# Building a nanobody around an exposed tryptophan

A tryptophan in a surface loop is the landmark of this site. The target is a DUF1905 domain-containing protein from bacteria, and the binder is a nanobody, a single antibody domain that reaches its target mainly through three loops, CDR1, CDR2 and CDR3.

Target sequence: MDEYERKIKAKVWLYPGPSPWYFITIPEKNSLEIKKKFGAFHRGWGSIPVRIRLGLTNWDTSIFWEKKGTYILPIKKSVRASEKITSGDTVSFTMTIQNIV

Starting nanobody: QVQLQESGGGLVQAGGSLRLSCTASGRTFGIEYMGWFRQAPGKEREFVATVLVFIGSTDYADSVKGRFTISRDNAKNTVYLQMNSLKPEDTAVYYCAARVLLRADSTEVYDYWGQGTQVTVSS

A model of the two together, with the target as the first chain:
């Protein structure tokens, strides 16, 4: 069972397109570790399921591989409201990657 | 709950171009990726191109980089594959695919597939 857990500190940013999204970019070091460990199991898709612990909130979501060579983590509205998060904030969270077969 | 309809396949001479289209219908919210896979006779289905619907980031198989371009029209729930400089090796059934997150607070995903469209590249 492959399990990967890291504490991550990173800045929240806003993608202002037609449907605005709030993201965290997973730092390059962590992204490369994840890509090496789990990337071979992708079937052309770039997403990996994760569990996030941020403040008092736990939730399951996915991180997405993007062209720049890092993963991005979307932050849903309910979490942003509960944890009082906005773009430009630096947040700390624990990310656990679930086993991928 | 998501239906994918491909169009645009056909017969073309080597060096030619084709443009494939794929339109998603049904319950289309929550689509994370749309993309193209292909399968030649006797071979496994292989990745061709994908677009991350949220921000438009794209990725391509090495064998098609520089020749194929994926693009999207989110208002029409449609992706396109522009295939240029076609080679006989590109002959395959091309499948549109979509990856959908089933619940906002879950990591459960489901992959939907179209029926496929034949692309044949003659010498």
């Amino acid at each position: 069972m492959d399990e990967y857990e890291r504490k991550i500190k990173a800045k929240v940013w806003l993608y202002p397109g037609p449907s605005p999204w709030y993201f965290i970019t997973i730092p390059e070091k962590n992204s490369l570790e994840i890509k090496k460990k789990f990337g071979a199991f992708h079937r052309g898709w770039g997403s990996i399921p994760v569990r996030i612990r941020l403040g008092l909130t736990n939730w399951d979501t996915s991180i997405f591989w993007e062209k720049k060579g890092t993963y991005i983590l979307p932050i849903k509205k309910s979490v942003r409201a509960s944890e009082k998060i906005t773009s430009g904030d630096t947040v700390s969270f624990t990310m656990t990657i679930q086993n991928i077969v | 709950q998501v239906q994918l309809q491909e169009s645009g396949g056909g017969l073309v001479q080597a060096g030619g171009s084709l443009r494939l289209s794929c339109t998603a219908s049904g319950r289309t919210f929550g689509i994370e990726y749309m993309g193209w896979f292909r399968q030649a006779p006797g071979k496994e289905r292989e990745f061709v191109a994908t677009v991350l619907v949220f921000i438009g980031s794209t990725d391509y198989a090495d064998s098609v980089k520089g020749r194929f371009t994926i693009s999207r029209d989110n208002a029409k729930n449609t992706v396109y594959l522009q295939m240029n400089s076609l080679k006989p090796e590109d002959t395959a059934v091309y499948y549109c695919a979509a990856r959908v997150l089933l619940r906002a607070d879950s990591t459960e995903v489901y992959d939907y597939w179209g029926q496929g469209t034949q692309v044949t590249v003659s010498s």

Numbering simply counts along each chain, so it differs from the usual antibody schemes. Nothing here was measured in a laboratory: the structures are computed models, and each effect was called from a structure prediction model's own score for the interface.

The landmark is the target's W45, flanked by G44 and G46. In the starting model, the nanobody's Y33, F37, A97 and R99 all rested against it. Beside it, the target's strands offer a greasy patch of W21, F23 and F64, met by the nanobody's F54. A more polar edge runs through the target's D60, T61 and S62, close to CDR3. Each mutant below was compared with the parent, meaning the best design so far.

## CDR3 along the T61 and S62 edge

The first mutant carried L101R. L101 sits in CDR3 and had no lasting contact with the target in the starting model. The mutant came out ahead in the prediction and became the new parent. R101 lay against the target's T61 and hydrogen-bonded to its backbone and to S62. The likely reason is polarity: arginine can hydrogen-bond to this edge, and leucine's side chain cannot.

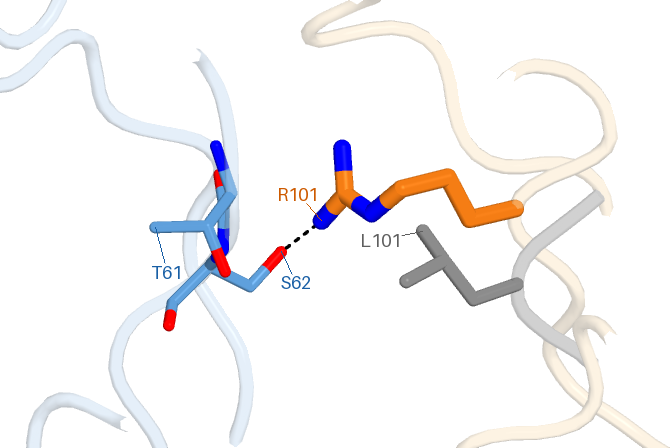
L101R, with the old side chain in gray, the new one in orange and the target's T61 and S62 in blue. Throughout, dashed lines are the polar contacts of just the one model drawn; the discussion ignores those that don't recur across predictions.

## CDR1 and CDR2 around W45 and F64

The next mutant carried G35S, in CDR1, where G35 only grazed the target's W45. It came out behind in the prediction, so the parent stayed. S35 made the same slight contact as before, which explains little. Elsewhere, the nanobody's D111 lost its hydrogen bond to W45, and that may be part of the cost.

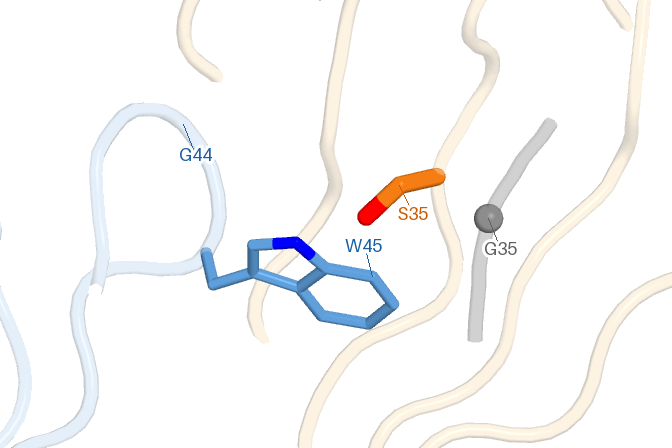
G35S beside the target's G44 and W45.

Another mutant paired F54Q in CDR2 with T107R in CDR3. F54 packed against the target's W21, F23 and F64, while T107 touched P49 and D60. The pair was predicted to diminish binding, and the parent was kept. The nanobody settled in a different pose, in which Q54 kept F23 and F64 but lost W21, and R107 held nothing steadily. A polar amide probably suits the greasy patch less well than a phenyl ring, though the pairing leaves the blame unassigned.

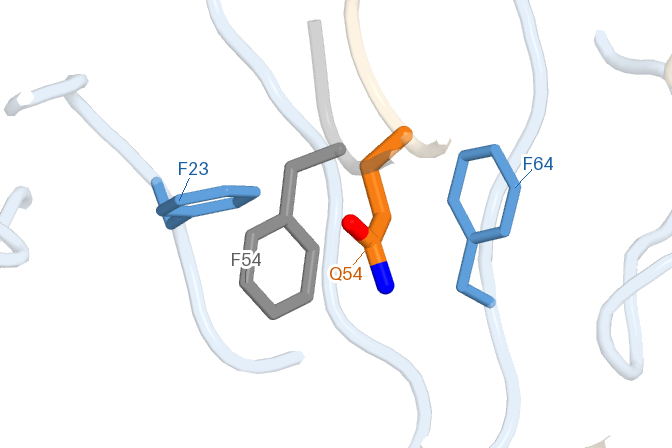
F54Q near the target's F23 and F64, with the old binder laid onto the new pose.

E32I and R101P were then tried together. E32, in CDR1, packed against the target's F64, and R101 held the T61 and S62 edge. In the prediction this mutant fell behind its parent, which remained in place. The model gave no reliable placement, so new contacts cannot be read. Both edits removed a charged side chain, and proline cannot replace arginine's side-chain hydrogen bonds, but the two effects cannot be separated.

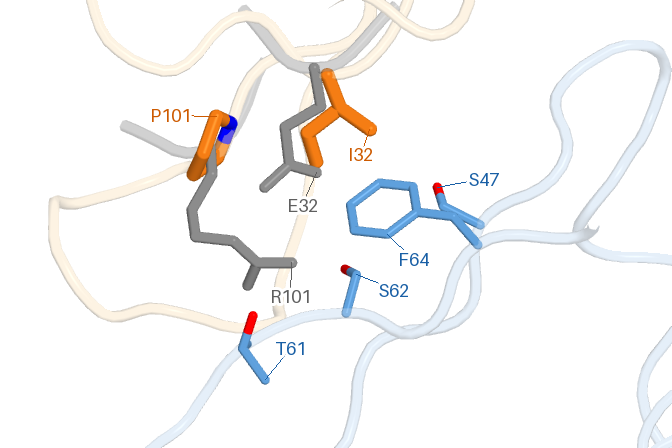
E32I and R101P laid onto the parent's pose, near the target's S47, T61, S62 and F64.

F54N tested position 54 alone, again replacing the ring that covered the target's W21, F23 and F64. It was predicted to diminish binding severely, and the parent stood. The model could not place the mutant with confidence. Asparagine is small and polar, so it probably gave up much of the greasy contact that F54 supplied.

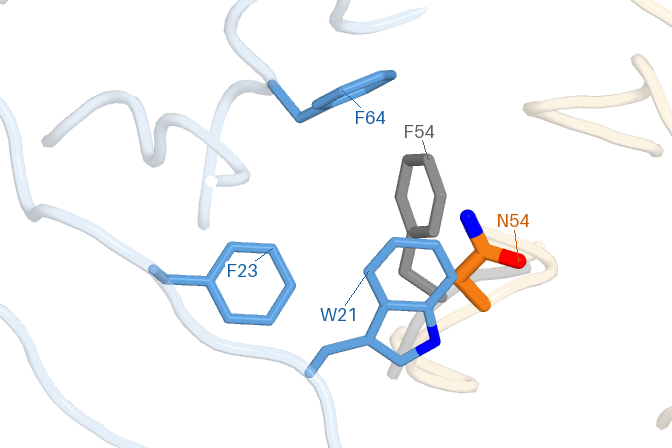
F54N laid onto the parent's pose, facing the target's W21, F23 and F64.

The following mutant joined E32D to V109I. E32 packed on the target's F64, while V109, in CDR3, made only passing contact with P49 and S62. The mutant came out far behind in the prediction, and neither edit was carried forward. Its interface was too uncertain to interpret. Aspartate keeps the negative charge on a shorter side chain, so lost reach is a possible reason, but this pair cannot prove it.

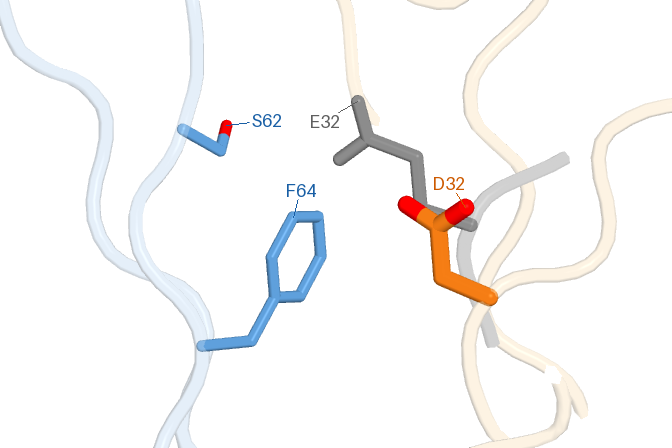
E32D near the target's S62 and F64.

I55D changed a CDR2 residue that packed against the target's Y15 and F23 and whose backbone hydrogen-bonded to Y15. Binding was predicted to drop sharply, so the parent was retained. No dependable pose emerged. The edit put a negative charge where a greasy side chain had met aromatic rings, a probable mismatch.

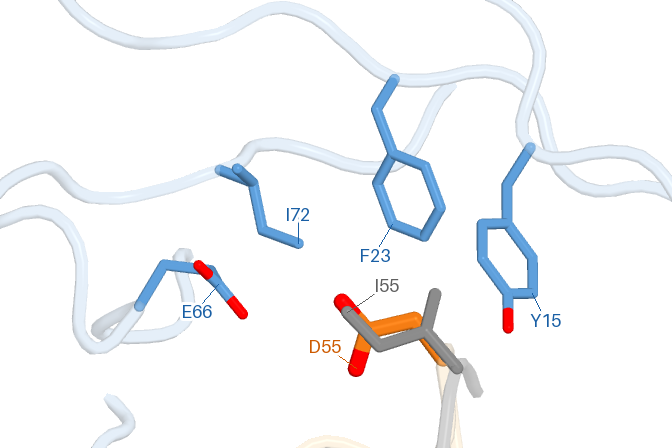
I55D laid onto the parent's pose, among the target's Y15, F23, E66 and I72.

E32P returned to CDR1 and the residue resting on the target's F64, this time with no companion edit. The mutant landed far behind in the prediction, leaving the parent unchanged. Its placement was again unreliable. Proline lacks glutamate's charge and stiffens the backbone, and either could have contributed.

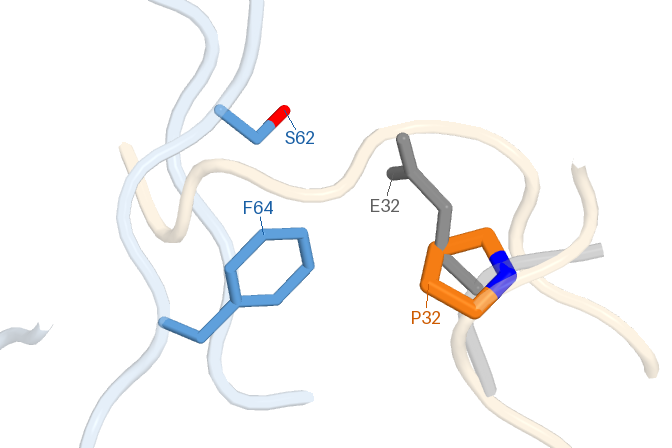
E32P laid onto the parent's pose, near the target's S62 and F64.

## CDR3 beside P49 and D60

T107V and V109I were made together. T107 packed on the target's P49 and D60, and V109 just brushed P49 and S62. This mutant was predicted to boost binding, and both edits passed into the new parent. V107 kept D60 but let go of P49, which I109 now covered. Isoleucine's extra bulk probably helped it fill that contact. The nanobody's R99 also gained a hydrogen bond to the target's S47, despite sitting near the like-charged R43. The credit belongs to the pair.

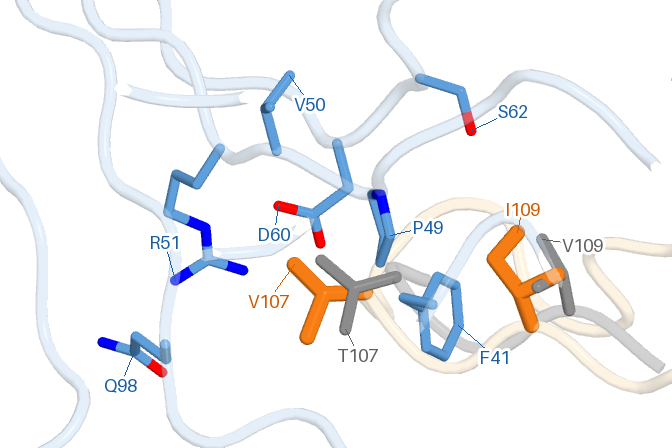
T107V and V109I among the target's F41, P49, V50, R51, D60, S62 and Q98.

R101L put leucine back at position 101 in this new setting, replacing the arginine that hydrogen-bonded to the target's S62 and the backbone of T61. It came out far behind in the prediction, and R101 stayed. The pose was not reliable enough to show what L101 touched. The likely loss is polar: leucine's side chain cannot make those hydrogen bonds.

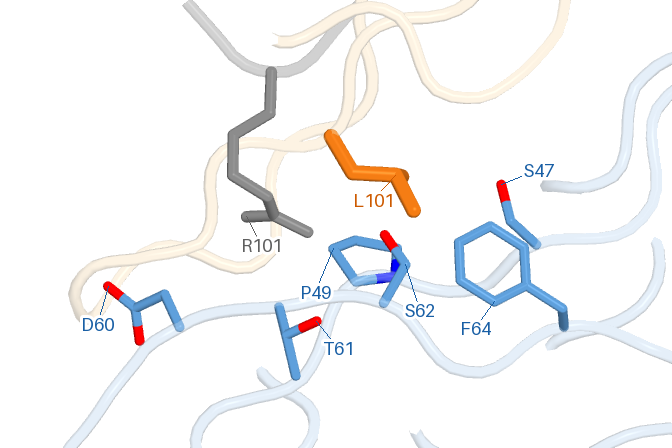
R101L laid onto the parent's pose, near the target's S47, P49, D60, T61, S62 and F64.

Another double mutant combined D59Y in CDR2 with A97W in CDR3. D59 formed a salt bridge with the target's K67, and A97 packed on W45. Predicted binding was greatly diminished, and the parent kept both original residues. No trustworthy contacts could be read. Tyrosine cannot supply the charge for that salt bridge, and tryptophan is far bulkier than alanine, but the pair does not show which change mattered more.

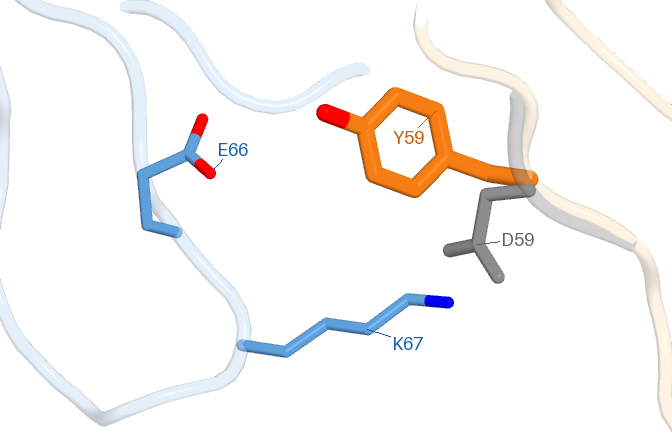
D59Y laid onto the parent's pose, beside the target's E66 and K67.

## The greasy patch and the W45 loop

F54I brought a different side chain to the patch. In the current parent, F54 packed on the target's W21 and F64. The mutant came out ahead in the prediction and became the parent. I54 packed on W21, F23 and P74. Isoleucine is not aromatic but is still greasy, which probably let it suit this patch where the amides had not.

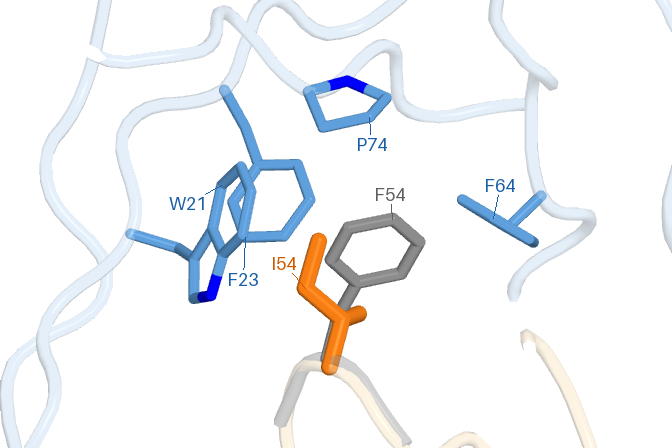
F54I among the target's W21, F23, F64 and P74.

Y33F and T50D came as a pair. Y33, in CDR1, packed on the target's W45, G46, S47 and F64, and its side chain hydrogen-bonded to the backbone of G46. T50, in CDR2, packed on W45. The mutant was predicted to bind far less well, so the parent stayed. F33 kept the packing but lost the hydrogen bond, while D50 still touched W45. The missing hydroxyl and the added charge are both plausible causes.

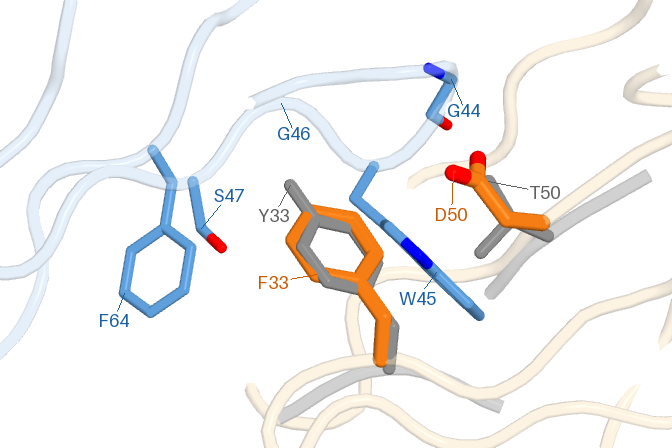
Y33F and T50D around the target's G44, W45, G46, S47 and F64.

Y33T changed the same tyrosine alone, with the same contacts at stake. It fell far behind in the prediction and was not kept. T33 still met W45 and F64 but lost G46 and S47, along with the hydrogen bond. Threonine is small and has no ring, so it probably covers this loop poorly.

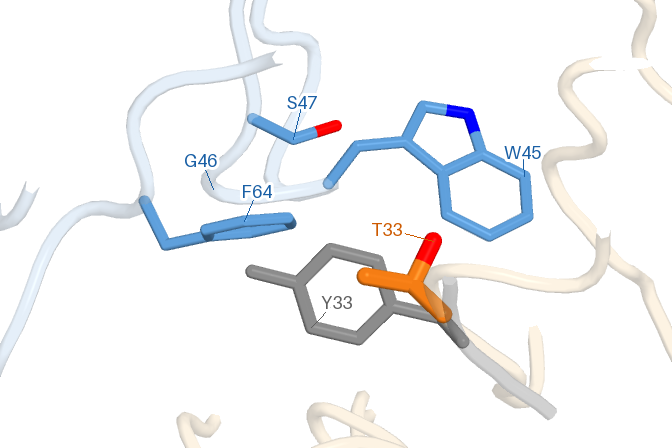
Y33T near the target's W45, G46, S47 and F64.

A97M enlarged the small CDR3 residue that packed on the target's W45. It was predicted to cut binding heavily, and A97 remained. The model offered no firm pose. Methionine's added length may simply have crowded a close contact.

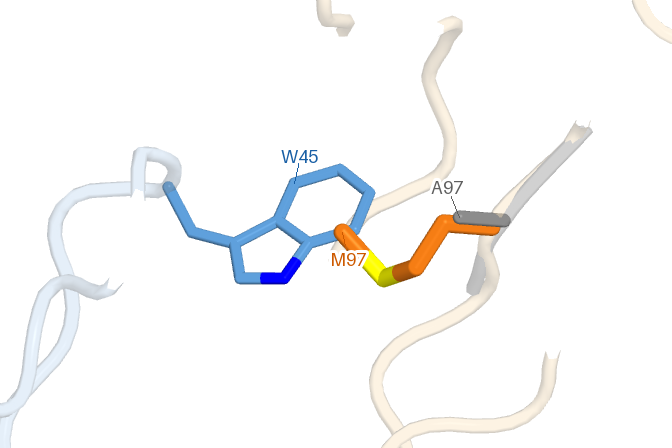
A97M laid onto the parent's pose, against the target's W45.

T50N altered the CDR2 residue that packed on the target's W45. The mutant was predicted to boost binding, and N50 was carried forward. N50 packed on W45 much as T50 had, so its own contact does not explain the gain. Elsewhere, the nanobody's F37 now reached G44, and R99's side chain hydrogen-bonded to the backbone of S47. These may have helped.

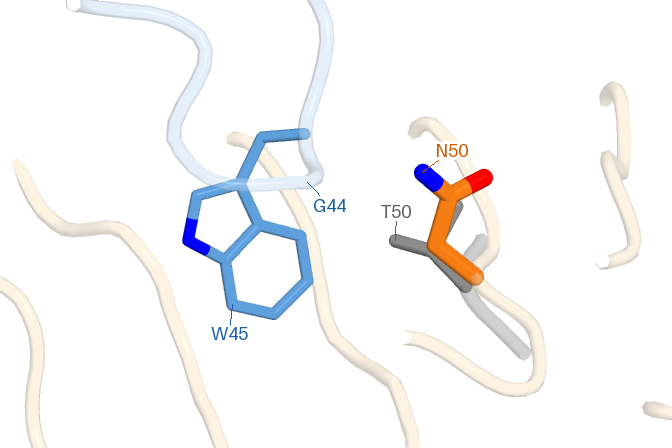
T50N beside the target's G44 and W45.

## The whole interface

The overall best design carried T50N, F54I, L101R, T107V and V109I, and was predicted to bind far better than the starting nanobody.

Final nanobody: QVQLQESGGGLVQAGGSLRLSCTASGRTFGIEYMGWFRQAPGKEREFVANVLVIIGSTDYADSVKGRFTISRDNAKNTVYLQMNSLKPEDTAVYYCAARVRLRADSVEIYDYWGQGTQVTVSS

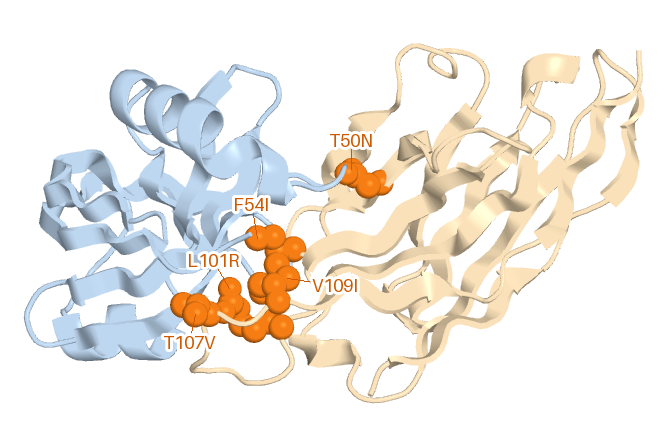
The whole final complex, with the target in pale blue, the binder in pale orange and the changed side chains as orange spheres.

## What this target wants from a binder

The predictions favor a binder that closes around the target's W45 loop. Position 33 wants tyrosine: threonine alone was costly, and phenylalanine also failed, though only alongside T50D. Position 97 favors small alanine; methionine was costly alone, and tryptophan failed in a pair. Position 50 accepts uncharged, polar asparagine, while aspartate remains doubtful because it was tested only with Y33F. Glycine is the safer choice at position 35.

Against W21, F23 and F64, position 54 should be greasy, with isoleucine preferred over phenylalanine and asparagine best avoided. Position 55 should also stay greasy, since a negative charge there was predicted to be very harmful.

Along the T61 and S62 edge, position 101 calls for arginine, which can both pack and hydrogen-bond. Nearby, valine at 107 and isoleucine at 109 are favored as a pair. Glutamate is the best-supported choice at position 32, where proline was costly alone and the other replacements failed in company. Keeping D59 near K67 is sensible, but its separate value was never isolated.